Q: Which surface of the target, a Cro/CI family transcriptional regulator from Pseudomonadota, does this nanobody cover? Here are the starting sequences.

Target: MDALSRAVEIAKGQAALASAIGVKQQHVWNWLSRGRVPAEHCPAIERATAGAVRCEELRPDVAWGVLREQVEPTPEPAKAGA

Nanobody: EVQLVESGGGLVQPGGSLRLSCVGSGRTSSIISTGWYRQAPGQEPEFLARILDTGKIYYADSVKGRFTISRDLAKSTVYLQMDYLKPEDTAVYYCNALISEGFRQAWGQGTQVTVSS

Structure prediction before any mutation:
Amino acid sequence: MDALSRAVEIAKGQAALASAIGVKQQHVWNWLSRGRVPAEHCPAIERATAGAVRCEELRPDVAWGVLREQVEPTPEPAKAGA
Amino acid sequence: EVQLVESGGGLVQPGGSLRLSCVGSGRTSSIISTGWYRQAPGQEPEFLARILDTGKIYYADSVKGRFTISRDLAKSTVYLQMDYLKPEDTAVYYCNALISEGFRQAWGQGTQVTVSS
């Protein structure tokens, strides 16, 4: 809940976040209303915030450690200028 | 296009301080937030701090109380003040901008910070 609201603020609005992650604004609105983000959308939200909001914050109930071995974090890795 | 250039890195003793600068150029009016990250060899990038165009600031828990993000809008520059530096702060530090057009990101090339006796 708080993590999603923070992601919305970082993106400058629900519509902007929705566009950044490839969903409709009403999906983001519904997630805020329900207090729950679908786990499948958490990686895109993390990327859209350049890692400032992490999957573990959005869905603490999911075992992201296993997924981290396959889907590495957050923003463009460590190539300077990438 | 937005380009970012970091500066201010260097060699410092434990307990010392450094201030990093991230100077933006190009279409800087399209930047919606700017943040600092670091990456040590063999490790994943770590988020440190982010300042929104509204002035709101977020910090990673690992650096709260030691690092301070700030900005000078007239110079299109975002700073990271780093105090009480420790050897584990040794890394390449990068700045990142989130950009409204296409919701893209810009990264600088990085500035090395080395904390060692």
């Amino acid at each position: 809940m708080d993590a999603l609201s923070r992601a919305v603020e970082i993106a400058k609005g629900q519509a902007a976040l929705a566009s950044a992650i490839g969903v409709k604004q009403q999906h983001v609105w519904n997630w805020l209303s329900r207090g729950r983000v679908p786990a499948e959308h958490c990686p895109a939200i993390e990327r859209a915030t350049a890692g400032a909001v992490r999957c573990e914050e959005l869905r603490p109930d999911v075992a992201w450690g296993v997924l981290r071995e396959q889907v590495e974090p957050t923003p463009e890795p460590a190539k300077a200028g990438a | 296009e937005v380009q970012l250039v970091e500066s201010g890195g260097g060699l410092v003793q434990p307990g010392g301080s450094l201030r990093l600068s991230c100077v933006g150029s190009g279409r800087t009016s399209s930047i919606i937030s700017t943040g600092w990250y670091r990456q040590a060899p063999g490790q994943e990038p770590e988020f440190l701090a982010r300042i929104l165009d509204t002035g709101k600031i977020y910090y990673a828990d690992s650096v709260k109380g030691r690092f301070t993000i700030s900005r000078d809008l007239a110079k299109s520059t975002v700073y990271l003040q780093m105090d009480y530096l420790k050897p584990e702060d040794t890394a390449v530090y990068y700045c990142n901008a989130l950009i409204s057009e296409g919701f893209r990101q810009a990264w600088g090339q990085g500035t090395q910070v080395t904390v060692s006796s």

A: Mainly two neighboring helical stretches and their adjoining loops, a patch rich in alanine. Numbering is sequential along each chain rather than by an antibody scheme. The binder's CDR1 and CDR2 meet the target from Arg6 to Lys12, while its framework and CDR3 cover the stretch from Arg47 to Ala52. CDR3 also reaches the target's Ala11 and Ala20. However believable they seem, all the structures and binding effects here are computed, not measured.

Q: In the first trial, can the variant with S33A, R50I and D53E out-bind the starting design in the predictions?

A: Yes, it is predicted to, and it becomes the baseline, the best design so far. In CDR2, Arg50 only grazes the target's Ile10, Thr49, Ala50 and Ala52, whereas Ile50 packs against Ala52, plausibly suiting this nonpolar patch. Glu53 keeps Asp53's salt bridge to the target's Lys12, and CDR1's Ala33 makes no steady contact where serine brushed Ile10. The binder's Lys56 loses its salt bridge to Glu9. No single substitution can take the credit.

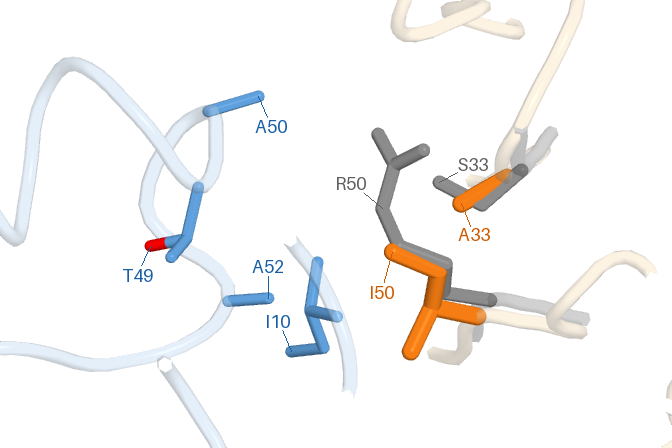
R50I and S33A near the target's Ile10, Thr49, Ala50 and Ala52, with old side chains gray, new ones orange and target residues blue. Dashes in these pictures mark polar contacts in a single prediction; some don't hold up in repeat predictions, and the text doesn't count them.

Q: Do L52F, L98Y and F103G together leave binding unchanged?

A: No, predicted binding drops sharply, with no reliable pose. In the baseline, CDR2's Leu52 rests on the target's Glu9 and Ile10, while in CDR3 Leu98 meets Thr49 and Phe103 covers Ala11, Ala16 and Ala20. The new rings may crowd the interface and glycine may leave a gap, but their effects cannot be separated.

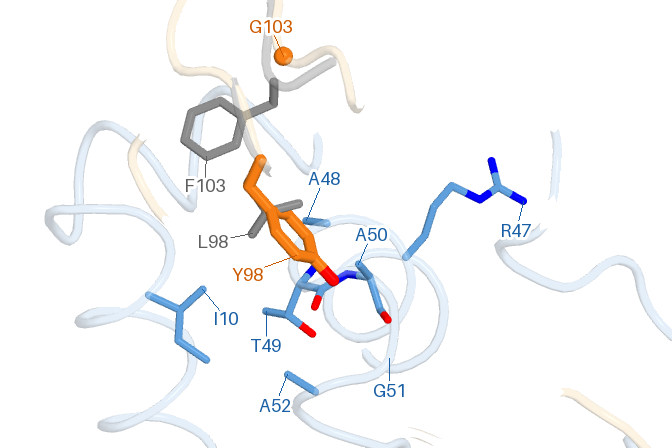
L98Y and F103G, overlaid on the earlier pose, near the target's Ile10 and Arg47 through Ala52.

Q: Is the E53Y variant predicted to bind more weakly than the baseline, or more strongly?

A: Much more weakly, by prediction, and its placement is uncertain. The binder's Glu53 both packs against and pairs with the target's Lys12. Tyrosine has no negative charge, so losing the salt bridge is a reasonable explanation.

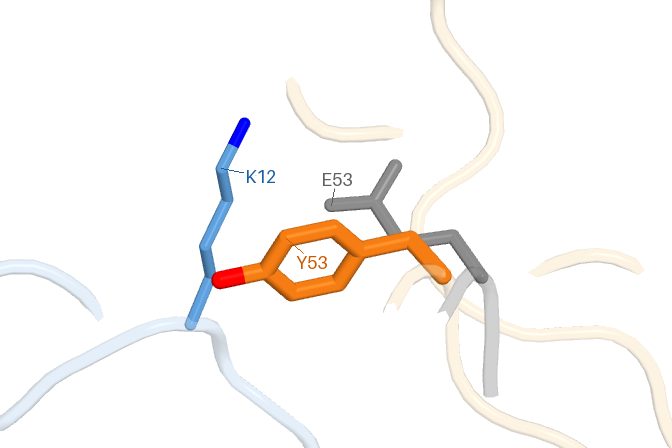
E53Y beside the target's Lys12.

Q: Following I50L, how does the binder compare with the baseline?

A: It is predicted to bind far worse, without a dependable pose. The binder's Ile50 sits against the target's Ala52. Leucine is equally large and similarly hydrophobic but branches farther from the backbone, suggesting that shape matters here.

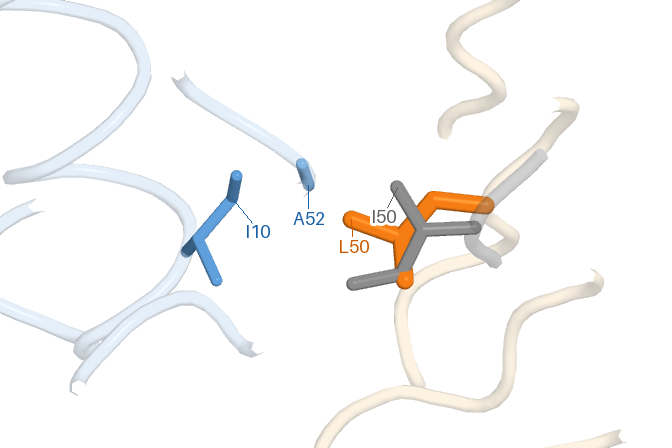
I50L near the target's Ile10 and Ala52.

Q: Does L98V weaken or strengthen the binder's grip?

A: It greatly weakens the predicted grip, and no convincing complex emerges. The binder's Leu98 packs against the target's Thr49, which the shorter valine may fail to reach.

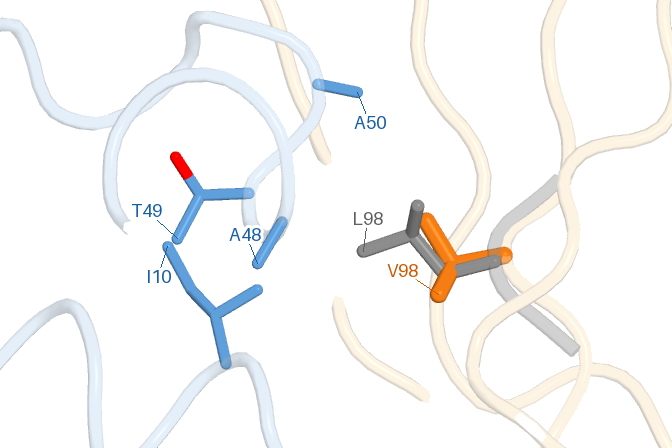
L98V near the target's Ile10, Ala48, Thr49 and Ala50.

Q: Would a variant with I50R, E53D and G102Y be preferred over the baseline?

A: No, the baseline is expected to bind far better, and the variant has no trustworthy pose. It gives up Ile50's contact with the target's Ala52, shortens the acid facing Lys12, and adds a ring at CDR3's Gly102, which has no steady target contact. Arg50 and Asp53 both occur in the starting design, so blaming either alone would be unsafe.

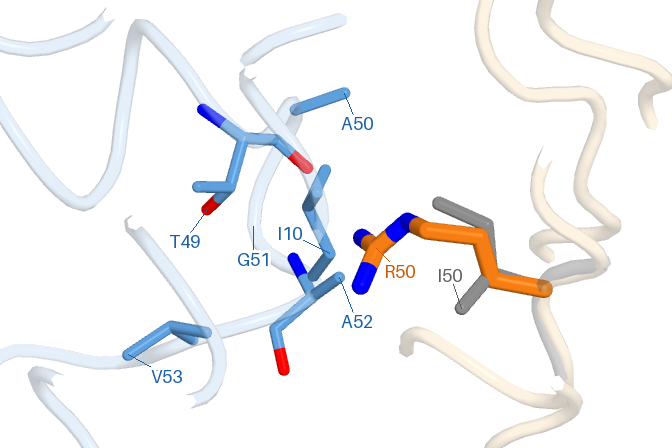
I50R, overlaid on the earlier pose, near the target's Ile10 and Thr49 through Val53.

Q: Can the F103W variant out-bind the baseline?

A: No, the predictions roughly tie, so Phe103 stays. Tryptophan covers the same target residues, Ala11, Ala16 and Ala20, and its larger ring seems to add little. The framework's Glu44 gains a salt bridge to the target's Arg54, without evident net benefit.

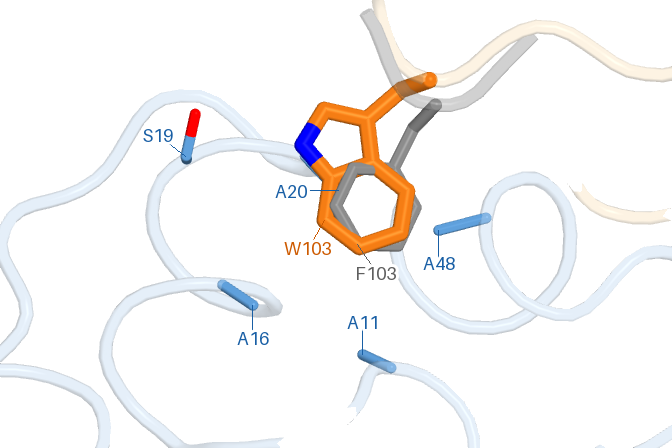
F103W near the target's Ala11, Ala16, Ser19, Ala20 and Ala48.

Q: Does I50V leave binding unchanged?

A: No, computed binding falls steeply and the pose becomes unreliable. Valine keeps isoleucine's branching but lacks one carbon, which may be needed to fill the space beside the target's Ala52.

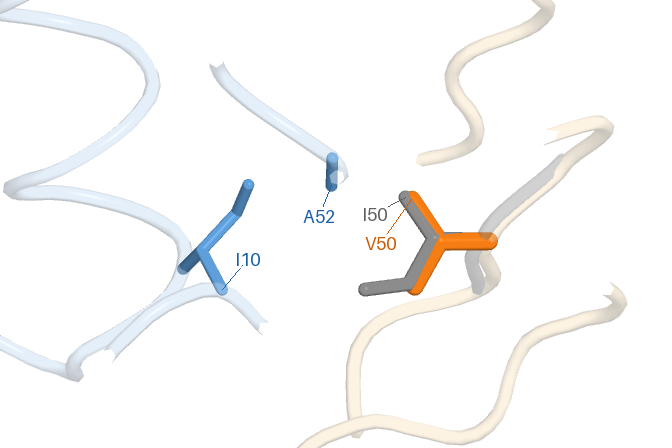
I50V, overlaid on the earlier pose, near the target's Ile10 and Ala52.

Q: Would the L52I variant be expected to bind more weakly or more strongly?

A: More strongly, by prediction, and it becomes the baseline. Like leucine, Ile52 packs against the target's Glu9 and Ile10. The differences lie nearby: the binder's Ile50 now also contacts Ile10, and its Lys56 regains the salt bridge to Glu9. The altered branching may let CDR2 settle more snugly against this helix.

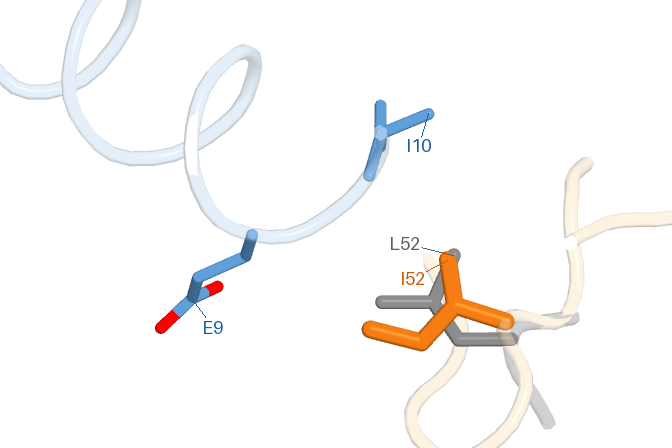
L52I beside the target's Glu9 and Ile10.

Q: Following A33G, how does the binder compare?

A: Its predicted binding is much poorer, with no settled pose. The binder's Ala33 only skims the target's Ile10, so contacts do not explain the size of the loss. Glycine might loosen CDR1 or leave a cavity within the nanobody.

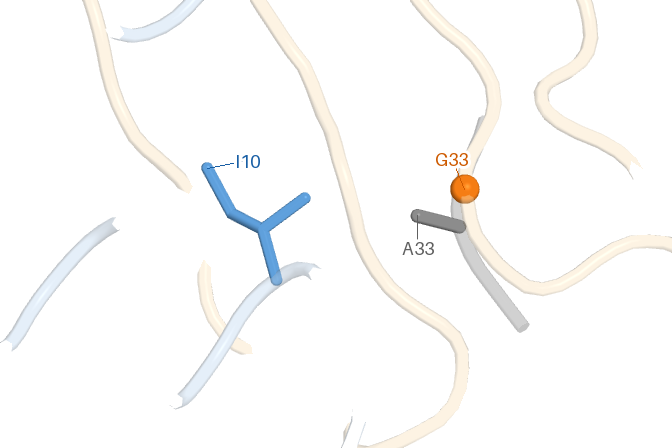
A33G near the target's Ile10.

Q: Does I50T weaken or strengthen the grip?

A: It weakens the modelled grip severely, leaving the docking uncertain. The binder's Ile50 spans the target's Ile10 and Ala52. Threonine is shorter and brings a hydroxyl to these nonpolar neighbors, probably a poor match on both counts.

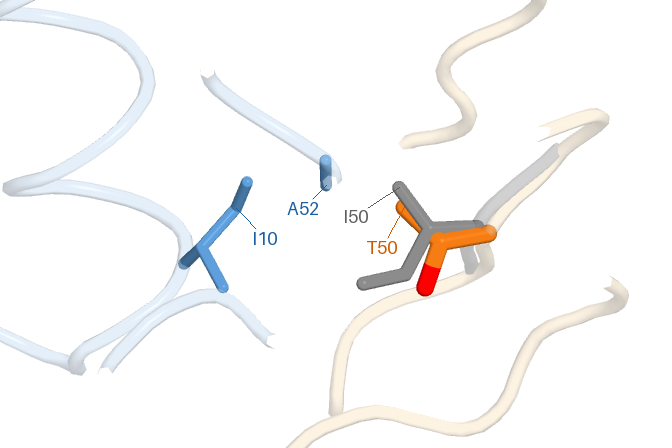
I50T, overlaid on the earlier pose, near the target's Ile10 and Ala52.

Q: Would the I52G variant be preferred for engaging the target?

A: No, the predictions favor the baseline by a wide margin and cannot place the variant reliably. Glycine removes the side chain lying against the target's Glu9 and Ile10, presumably sacrificing that packing and making CDR2 more flexible.

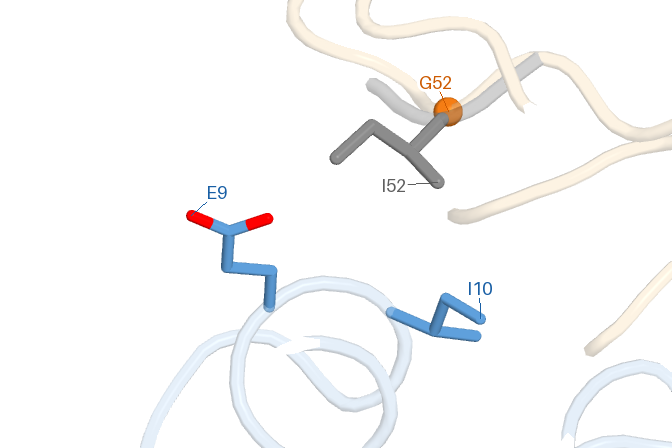
I52G, overlaid on the earlier pose, near the target's Glu9 and Ile10.

Q: Can the F103I variant out-bind the baseline?

A: Yes, it can in the predictions, and Ile103 is carried forward. It keeps phenylalanine's contacts with the target's Ala11 and Ala20 but lets go of Ala16. The contacts alone do not explain the gain, though a branched aliphatic side chain may fit among these alanines better than a flat ring.

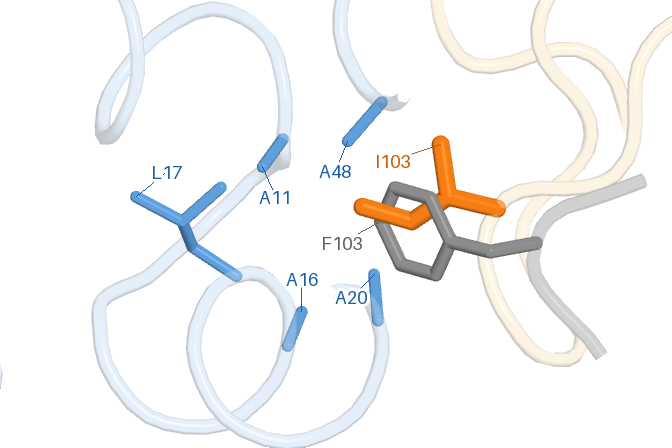
F103I near the target's Ala11, Ala16, Leu17, Ala20 and Ala48.

Q: Does I32N leave binding unchanged?

A: No, predicted binding goes down. In CDR1, Ile32 packs against the target's Ala11 and Lys12, while asparagine retains only Lys12. The binder's Ile103 also leaves Ala11 and its Glu53 stops packing against Lys12, although its Glu101 picks up Ala16. A polar residue here seems to unsettle the packing around Ala11.

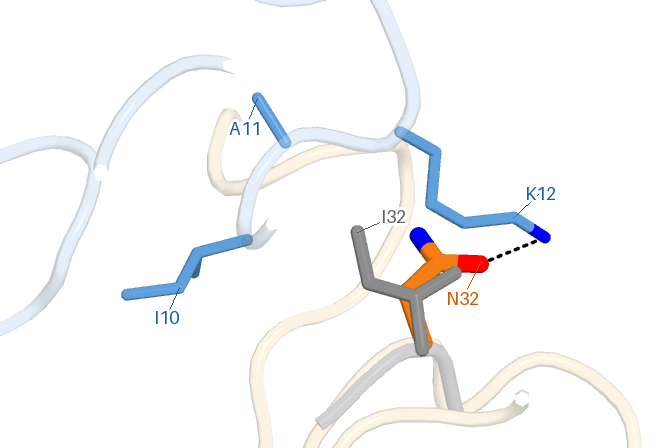
I32N near the target's Ile10, Ala11 and Lys12.

Q: On this baseline, is the I50V variant predicted to bind more weakly or more strongly?

A: Far more weakly, as modelled, and again without a credible pose. The binder's Ile50 contacts both Ile10 and Ala52 of the target, and Ile52 and Ile103 apparently cannot compensate for shortening it.

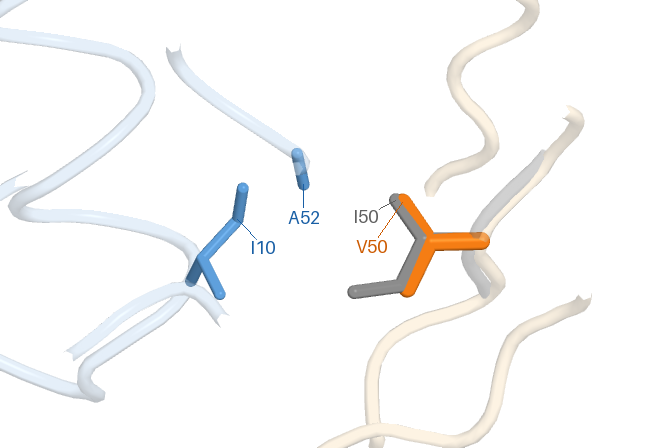
I50V, overlaid on the earlier pose, beside the target's Ile10 and Ala52.

Q: Following I103V, how does the binder compare?

A: It is expected to bind worse. Isoleucine reaches both Ala11 and Ala20 on the target, whereas valine holds only Ala20. Being smaller than a ring is apparently not enough; the side chain also needs reach.

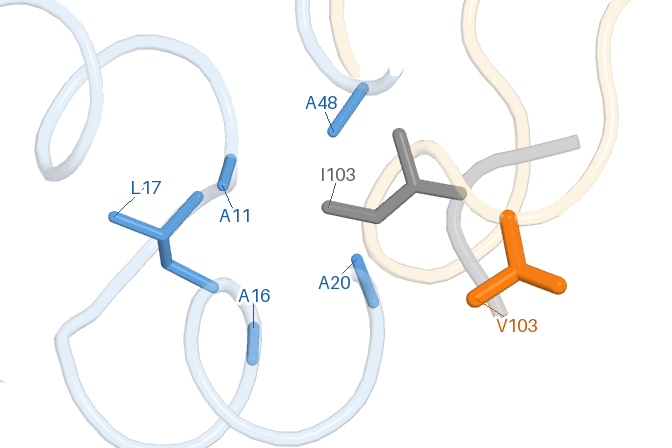
I103V near the target's Ala11, Ala16, Leu17, Ala20 and Ala48.

Q: Do I32N, E53D and I103F together weaken or strengthen the grip?

A: They weaken it greatly, by prediction. Asn32 and Phe103 both lose the target's Ala11, though the ring adds Ala16, and the binder's Tyr58 comes away from Ile10. Asp53 keeps the salt bridge to Lys12. Asn32 and Phe103 each fare worse than isoleucine in single comparisons, so they probably contribute, while the share due to E53D is unknown.

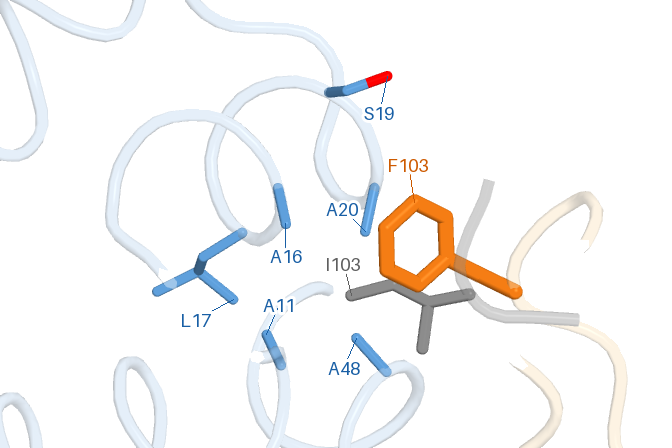
I103F near the target's Ala11, Ala16, Leu17, Ser19, Ala20 and Ala48.

Q: Would the Q105I variant be preferred over the baseline?

A: No, the baseline is predicted to bind far better. CDR3's Gln105 hydrogen-bonds to the backbone of the target's Arg47 and packs against Ala50. Isoleucine keeps the packing but cannot make that bond, and the binder's Tyr58 also loses Ile10. The polar amide appears to be an anchor.

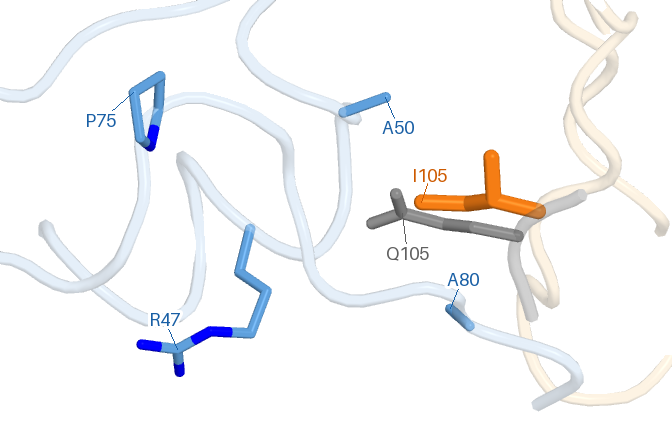
Q105I near the target's Arg47, Ala50, Pro75 and Ala80.

Q: Which design is best overall?

A: The one carrying S33A, R50I, L52I, D53E and F103I. It has a confidently modelled interface and is predicted to bind far better than the start.

Its sequence: EVQLVESGGGLVQPGGSLRLSCVGSGRTSSIIATGWYRQAPGQEPEFLAIIIETGKIYYADSVKGRFTISRDLAKSTVYLQMDYLKPEDTAVYYCNALISEGIRQAWGQGTQVTVSS

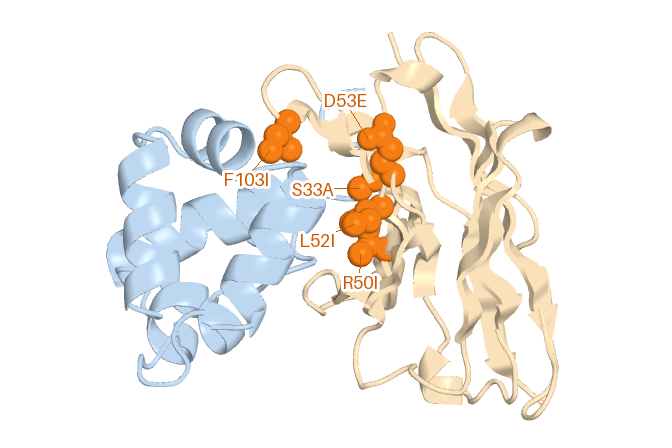
The whole final complex, with the target pale blue, the binder pale orange and side chains that differ from the start as orange spheres.

Q: What does this target want from a binder?

A: The predictions favor closely fitted aliphatic side chains, with isoleucine at four binder positions: 32 against the target's Ala11 and Lys12, 50 against Ile10 and Ala52, 52 against Glu9 and Ile10, and 103 against Ala11 and Ala20. They also favor leucine at 98, facing Thr49, and alanine over glycine at 33.

Among the polar contacts, they favor an acid at binder position 53 for the target's Lys12 and glutamine at 105 for the backbone of Arg47. Other binder residues support the modelled interface but go untested: Lys56 and Tyr58 bond to the target's Glu9, Tyr37 bonds to the backbone of Ala50, Phe47 rests on Ala52, and Pro45, Tyr94 and Trp107 meet Pro77.

The predictions argue against shortening the hydrophobic side chains, placing polar residues at 32 or 50, and trading the salt bridge at 53 or the hydrogen bond at 105 for nonpolar bulk. Even leucine and isoleucine are not interchangeable here, so what the predictions reward appears to be shape as much as hydrophobicity.